User: A methionine sits on a target loop, just ahead of a helix rich in alanines. The target is a NusG-like N-terminal domain-containing protein from Pseudomonas, and a 71-residue minibinder faces that site.

Target sequence: MKNWRVLMHNSAVHQSLITLIEQLDVEVYSPESTTYRKRPDRPSSVETKVRLFPGYLLLRFDPQVTHTTTITALNGAHGFVQFGGSSCEFGGRACVVQDATVEQLKAAALVRSNRQLDCIEFRNLPTELEKTLRLIIDMKSDAARRAAFLALLAQDAALERVVRRHGTLCYSRVRAA

Starting binder: MSKDMIEAIKDFFIMQQDPISQFIFLIKKYEKGEPLEDGAMVTAQDIENLTESFASTFNNLLKAIEEDLKQ

Folding the sequences together gives this model.
Amino acid sequence: MKNWRVLMHNSAVHQSLITLIEQLDVEVYSPESTTYRKRPDRPSSVETKVRLFPGYLLLRFDPQVTHTTTITALNGAHGFVQFGGSSCEFGGRACVVQDATVEQLKAAALVRSNRQLDCIEFRNLPTELEKTLRLIIDMKSDAARRAAFLALLAQDAALERVVRRHGTLCYSRVRAA
Amino acid sequence: MSKDMIEAIKDFFIMQQDPISQFIFLIKKYEKGEPLEDGAMVTAQDIENLTESFASTFNNLLKAIEEDLKQ
């Protein structure tokens, strides 16, 4: 089964590493904030892109098909994020990111602008996930964004079984239904 | 409370150890006015936003507990 994982990497080789990973039939997502600045009297917007989590890449693959060591052996790859390693005899638990979280992150990253912040509330009913992702994206420090993102992913990993079974903490607008 | 919810609570606090340690590290850098390895400075706004983000994750745990108690 394919799922999303978080690869730590040397930011200096960002593009070359993505190219190598994609040759392994692995889907790559490099989270970027796309800022659109809409002028009142002009049809065009100014587009600016900034990496949200420099040093992290989200990779979608099946570890039974593409072994994680094949990816970590690539130049500039440092390892996959794990949780709880300090208290585990055999290392931490793998950080697995839900597909819905990745889709919401992609959507939230497109809305980061001075003008679009004013519009975000009327487009769709915001979920707790969307609110949390917006908070993370708006942080100025790369290190702060990374720490907050890891806390979100740790929360999701811990609550996955309960959320799926009981339907609580839905990161979509249809949470309670 | 269900057994699944009890295990989720345990996992939540275990898995938050690493993110909390990173947050504590950032708080210490802010307190001392020291730059990070990349030269960036942690701001008061960063600390406020991080605190709010962590508060949101604990609130989500509370909501999950509340729903579990309803069945």

Model: The binder lays two helices against it. Every structure and binding effect here is a computed prediction, with no laboratory measurement behind it. Each step swaps binder residues in the template, meaning the best design so far.

User: Take p.Gln17Ser with p.Leu36Tyr. Gln17, in helix 1, has no lasting target contact, while loop residue Leu36 grazes target Ser141 and Ala143. Claim: this variant is predicted to bind better than the template. Agree or disagree?

Model: Disagree; predicted binding is far worse. The variant cannot be placed reliably on the target, and neither swap can be blamed alone.

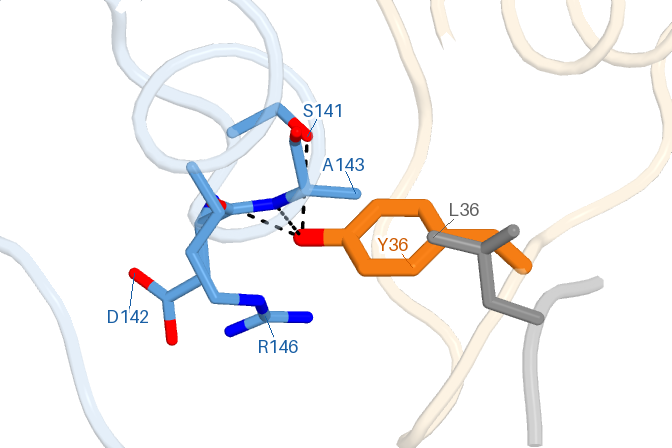
The p.Leu36Tyr swap, old side chain gray and new orange, with target Ser141, Asp142, Ala143 and Arg146 in blue. Throughout, dashed lines are the polar contacts of just the one model drawn; the description keeps to bonds found in a majority of the models.

User: Glu67, in helix 2, makes no regular target contact. Is p.Glu67His predicted to strengthen or weaken binding?

Model: Predicted to weaken it greatly. No dependable bound arrangement emerges, and the contacts do not explain why.

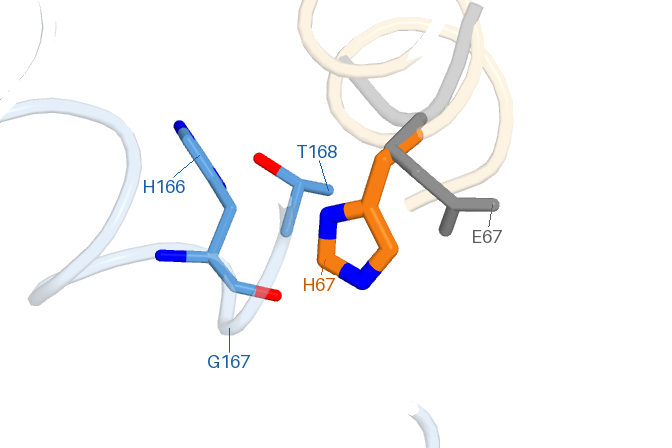
The p.Glu67His variant overlaid on the template's pose, with target His166, Gly167 and Thr168.

User: Leu50, in helix 2, rests against target Met139, Ala144 and Ala148. Should I expect p.Leu50Met to leave binding intact, or change it?

Model: Expect a change for the better, making this the template. Met50 keeps target Met139 and Ala144. Elsewhere, binder Gln22 meets target Ala147, and binder Asn49 hydrogen-bonds to the backbone of target Leu135. A flexible, still nonpolar side chain may let its neighbours settle.

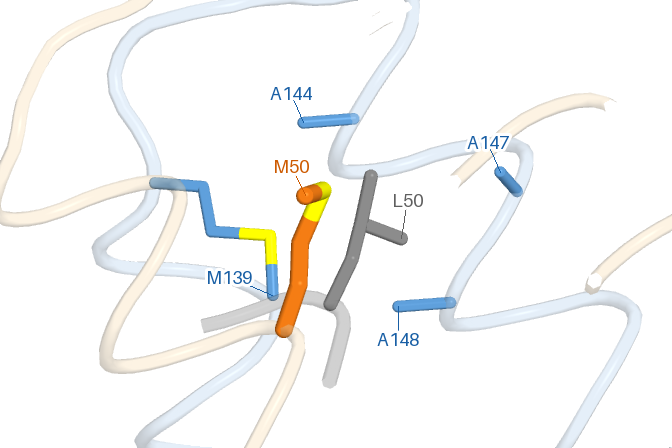
The p.Leu50Met swap with target Met139, Ala144, Ala147 and Ala148.

User: Ser56, in helix 2, hydrogen-bonds to target Thr132. Is p.Ser56Glu likely to make the binder stickier?

Model: Yes, it is predicted to be stickier, and the swap carries forward. Glu56 trades that bond for packing and a salt bridge with target Lys131, so a longer, charged side chain probably suits this charged patch. Binder Asp18 also gains a hydrogen bond to the backbone of target Gly84.

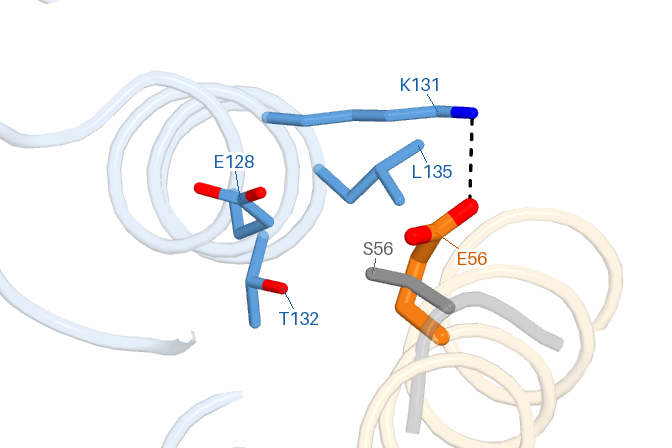
The p.Ser56Glu swap with target Glu128, Lys131, Thr132 and Leu135.

User: Ser53, in helix 2, now leans on target Leu135. Describe how the p.Ser53Val variant binds compared with the template.

Model: It is modelled to bind about as well, so the template stays. Val53 reaches target Thr132, Leu135 and Ala148, but binder Asp18 loses its bond to target Gly84. Losses elsewhere may cancel the added packing.

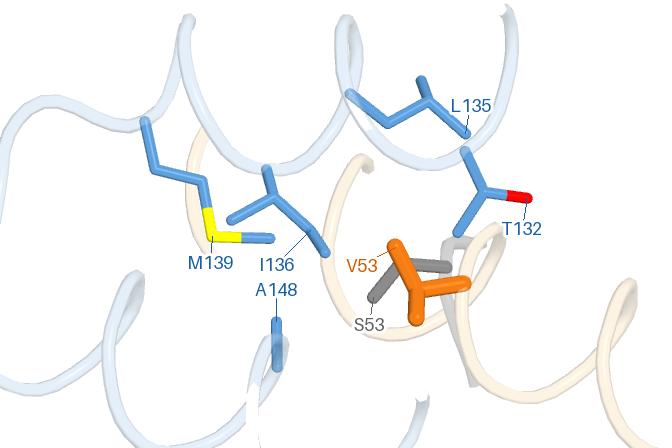
The p.Ser53Val swap with target Thr132, Leu135, Met139 and Ala148.

User: Thr43, in the binder's loop, has no consistent target partner. How does p.Thr43Tyr alter recognition?

Model: Predicted recognition worsens sharply. Tyr43 finds no partner either, but the binder shifts, and its Asp11 loses a salt bridge to target Arg93. The bulky ring may disturb the loop that positions the helices.

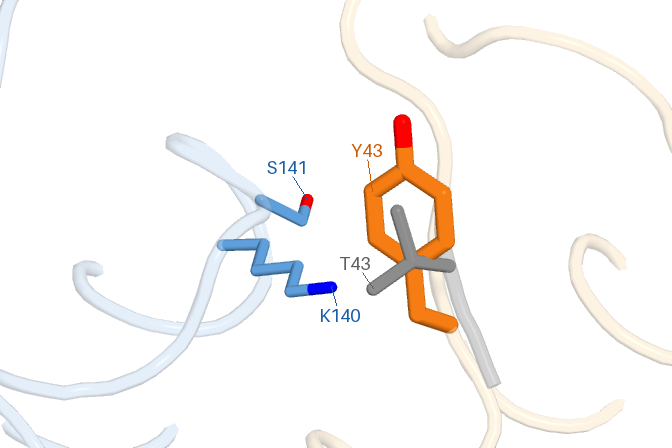
The p.Thr43Tyr swap with target Lys140 and Ser141.

User: Met50 touches target Met139 and Ala144. Claim: reverting it with p.Met50Leu gives a better predicted binder than the template. Agree or disagree?

Model: Disagree; the prediction is about equal, so Met50 stays. Leu50 adds target Ala147 and Ala148, while binder Ser53 lets go of target Leu135. Methionine's earlier advantage seems to depend on the surrounding sequence.

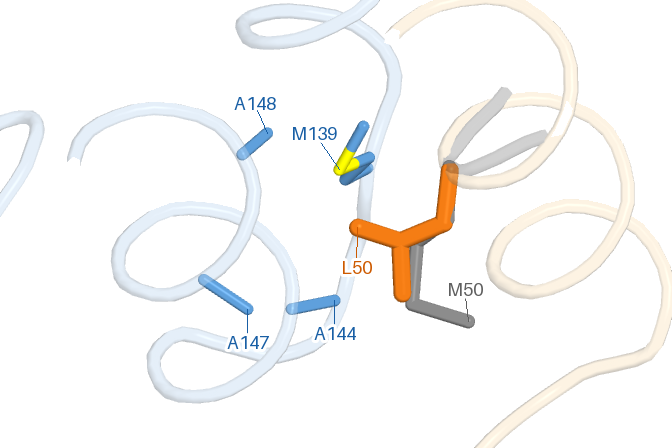
The p.Met50Leu swap with target Met139, Ala144, Ala147 and Ala148.

User: Ser21, in helix 1, lacks a stable target contact. Is p.Ser21Lys predicted to strengthen or weaken binding?

Model: Neither; predicted binding stays about the same, and the swap is not kept. Lys21 also finds no partner, which probably explains the indifference.

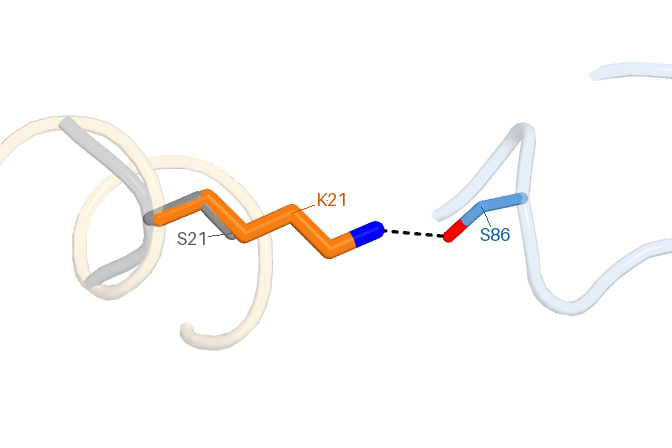
The p.Ser21Lys swap with target Ser86.

User: Phe23, in helix 1, covers target Ala147 and Ala148. Ala64, in helix 2, skims target Leu159, Val162 and His166. Should I expect p.Phe23Leu with p.Ala64Leu to leave binding intact?

Model: Expect a large change for the worse. Leu64 settles against target Leu159, but Leu23 loses steady contact, and binder Asn60 loses its hydrogen bond to target Gln155. Removing the ring from the alanines may be costly, though neither swap is isolated.

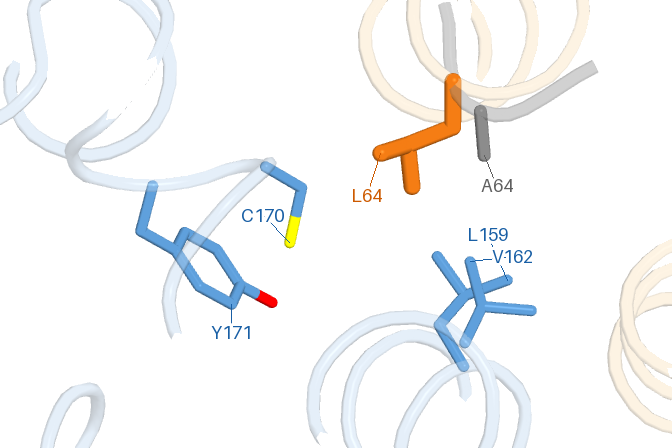
The p.Ala64Leu swap with target Leu159, Val162, Cys170 and Tyr171.

User: Met50 sits against target Met139 and Ala144, and binder Ser53 against target Leu135. Are p.Met50Leu and p.Ser53Val together likely to make the binder stickier?

Model: Yes, the pair is predicted to be stickier, and both enter the template. Leu50 contacts target Met139, Ala147 and Ala148, while binder Val53 contacts target Thr132, Leu135 and Ala148. Each swap alone is about neutral on the same template, which suggests that these side chains, a helical turn apart, fill the nonpolar patch cooperatively.

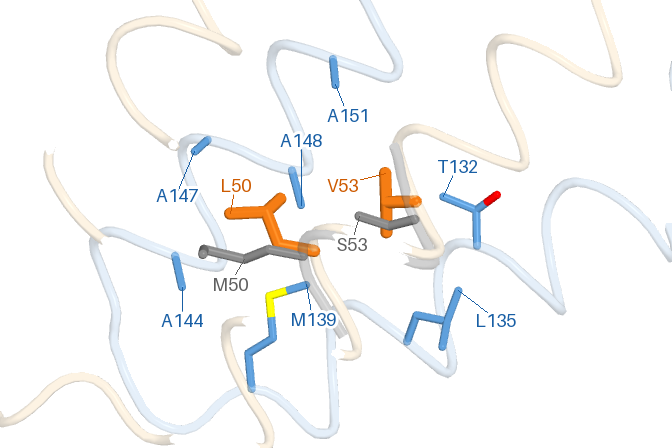
The p.Met50Leu and p.Ser53Val swaps with target Thr132, Leu135, Met139, Ala147 and Ala148.

User: Glu56 forms a salt bridge with target Lys131. Describe how the charge-reversed p.Glu56Lys variant binds compared with the template.

Model: Computed binding is much the same, so Glu56 stays. Lys56 pairs with target Glu128 instead and lies along target Thr132 and Leu135. With both charges available nearby, a long side chain of either sign can apparently find a partner.

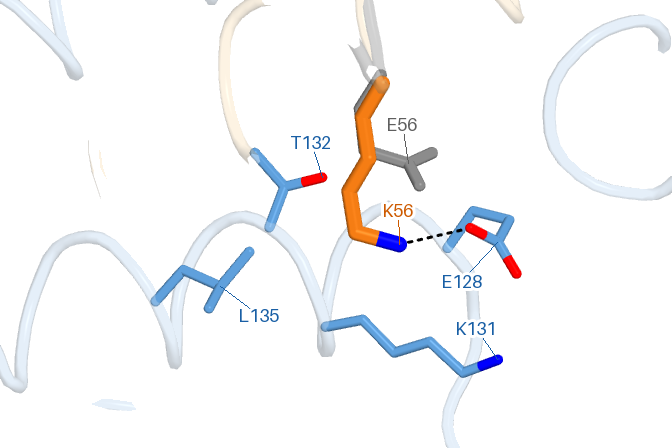
The p.Glu56Lys swap with target Glu128, Lys131, Thr132 and Leu135.

User: Val53 nestles among target Thr132, Leu135 and Ala148. Further along helix 2, Lys63 forms a salt bridge with target Glu128. How does p.Val53Ala with p.Lys63Gln alter recognition?

Model: Modelled recognition becomes far worse. Ala53 only brushes target Met139 and Ala148, and binder Gln63 gives up the salt bridge for a faint touch on target Cys170. Lost packing and lost charge pairing could both contribute.

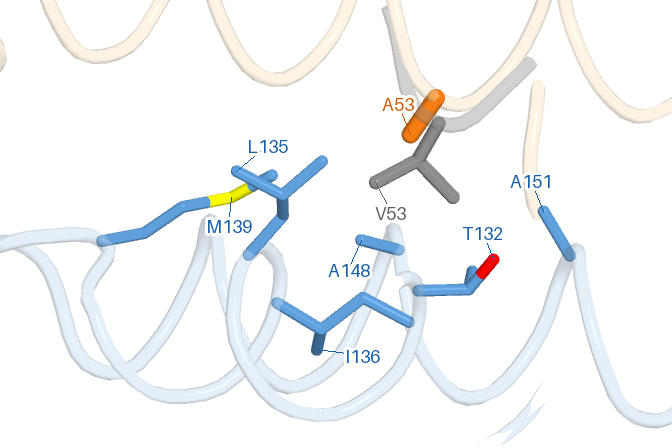
The p.Val53Ala swap with target Thr132, Leu135, Met139 and Ala148.

User: Asn60, in helix 2, hydrogen-bonds to target Gln155 and also touches target Tyr171. Claim: p.Asn60Leu is a better predicted binder than the template. Agree or disagree?

Model: Disagree; it is predicted to bind worse. Leu60 lies against target Gln155 and Leu159, but its side chain cannot hydrogen-bond, and the nonpolar contact seems not to compensate.

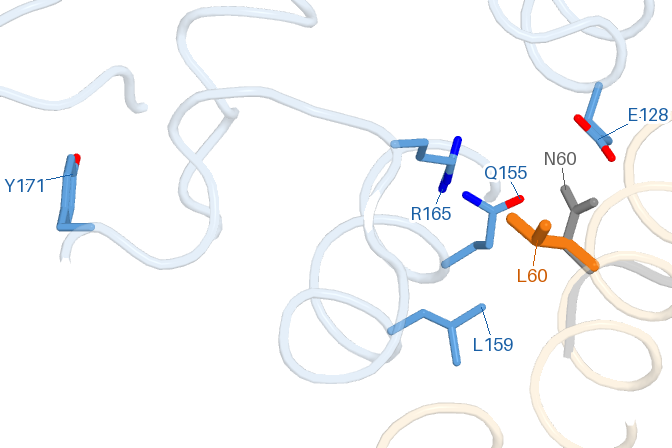
The p.Asn60Leu swap with target Gln155, Leu159 and Tyr171.

User: Asp46, early in helix 2, hydrogen-bonds to the target backbone at Lys140 and Ser141 and touches target Ala144. Binder Val53 contacts target Thr132, Leu135 and Ala148. Is p.Asp46Trp with p.Val53Gln predicted to strengthen or weaken binding?

Model: Predicted to weaken it severely, leaving no trustworthy placement. Tryptophan cannot reproduce aspartate's bonds, and glutamine brings a polar group to a mostly nonpolar patch. Either or both might be responsible.

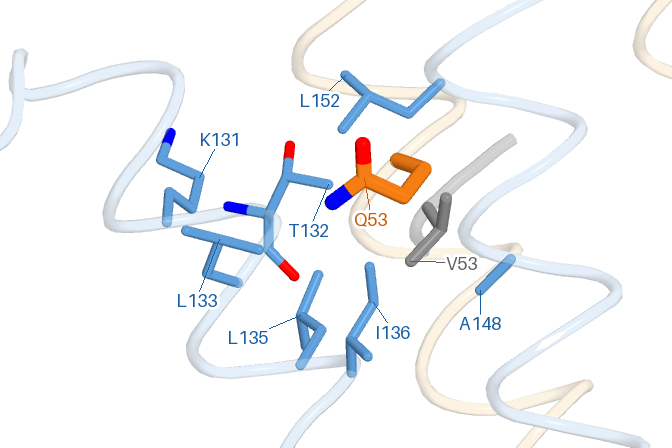
The p.Val53Gln swap overlaid on the template's pose, with target Thr132, Leu135, Ile136 and Ala148.

User: Gln22, in helix 1, now only grazes target Tyr56, Arg146, Ala147 and Leu150. Should I expect p.Gln22Leu to leave binding intact, or change it?

Model: Expect a change for the worse. Leu22 presses on target Ala147, but binder Asp18 loses its hold on target Phe83 and Gly84. The local gain may come at the expense of the neighbouring turn.

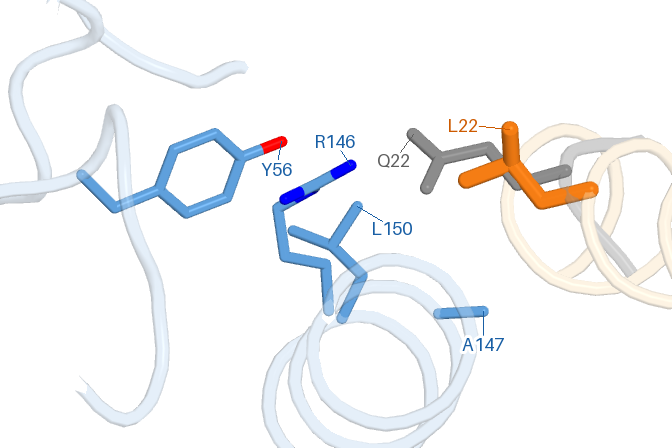
The p.Gln22Leu swap with target Tyr56, Arg146, Ala147 and Leu150.

User: Leu61, in helix 2, just reaches target Leu159. Is p.Leu61Val likely to make the binder stickier?

Model: No, it is predicted to be far less sticky. Val61 contacts target Gln155, Ala158 and Leu159, yet binder Met5, Asp11 and Phe12 all lose packing. The shorter, beta-branched valine suits helices less well and may alter how the two sit together.

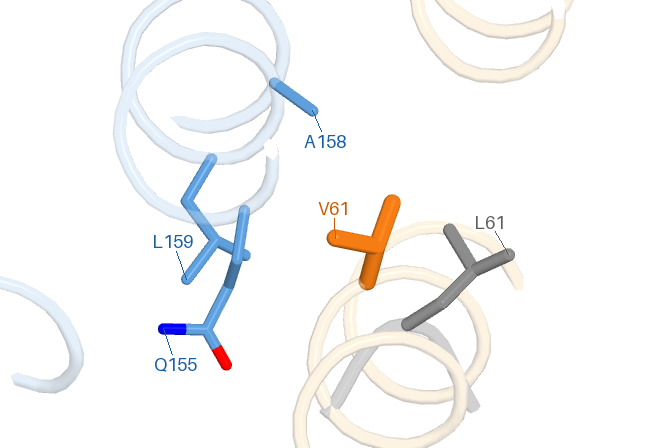
The p.Leu61Val swap with target Gln155, Ala158 and Leu159.

User: Leu50 lies against target Met139, Ala147 and Ala148. How does p.Leu50Arg alter recognition?

Model: Predicted recognition worsens greatly, and the binder's position becomes uncertain. This nonpolar patch accepts leucine or methionine but probably cannot accommodate a large, charged side chain.

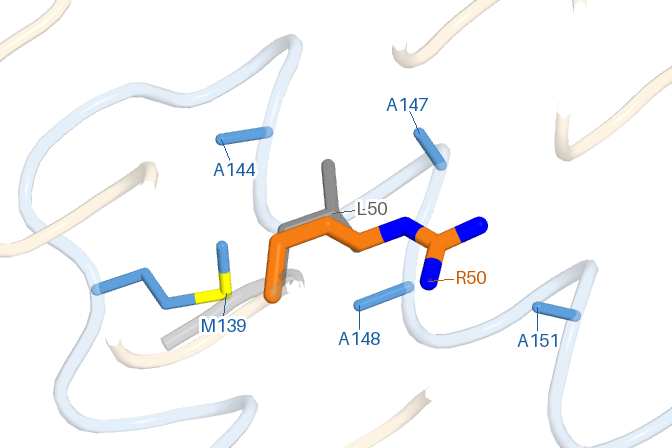
The p.Leu50Arg swap with target Met139, Ala144, Ala147 and Ala148.

User: Which design ranks best overall?

Model: The template carrying p.Ser53Val and p.Ser56Glu, with position 50 back at leucine. It is predicted to bind far better than the start, with a confidently modelled interface.

Final binder: MSKDMIEAIKDFFIMQQDPISQFIFLIKKYEKGEPLEDGAMVTAQDIENLTEVFAETFNNLLKAIEEDLKQ

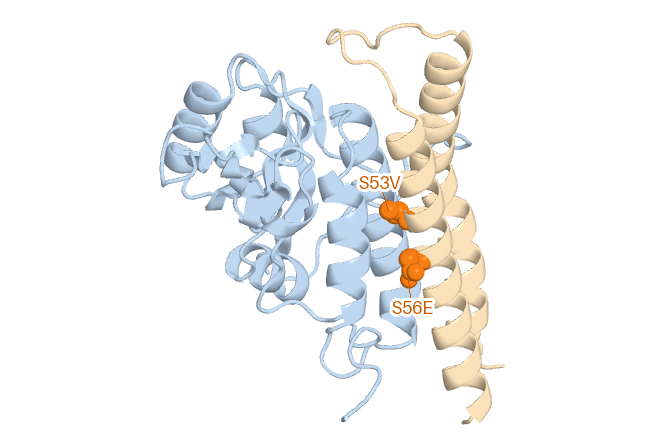
The whole final complex, target pale blue and binder pale orange, with the side chains changed by p.Ser53Val and p.Ser56Glu as orange spheres.

User: What does this target want from a binder?

Model: On helix 2, the predictions favor nonpolar Leu50 and Val53 together over target Leu135, Met139 and the nearby alanines. They favor a long, charged residue at binder position 56, facing target Lys131 or Glu128, and a hydrogen-bonding Asn60 facing target Gln155. Binder Asp46 and Lys63 supply polar contacts at either end, though neither is changed alone.

On helix 1, the modelled interface uses nonpolar Met5, Phe12, Met15, Pro19 and Leu26 along the target's alanine-rich helix. Binder Asp11 pairs with target Arg93 and Arg161, and binder Asp18 bonds to the backbone of target Gly84. These roles rest on contacts, since no swap tests them directly.

The predictions disfavor arginine at binder position 50, leucine at 22 or 60, and the paired swaps that shrink Phe23 or make Val53 smaller or polar. They also counsel care at binder Thr43, Leu61 and Glu67, where a swap can be very costly even though the original residue has little contact with the target.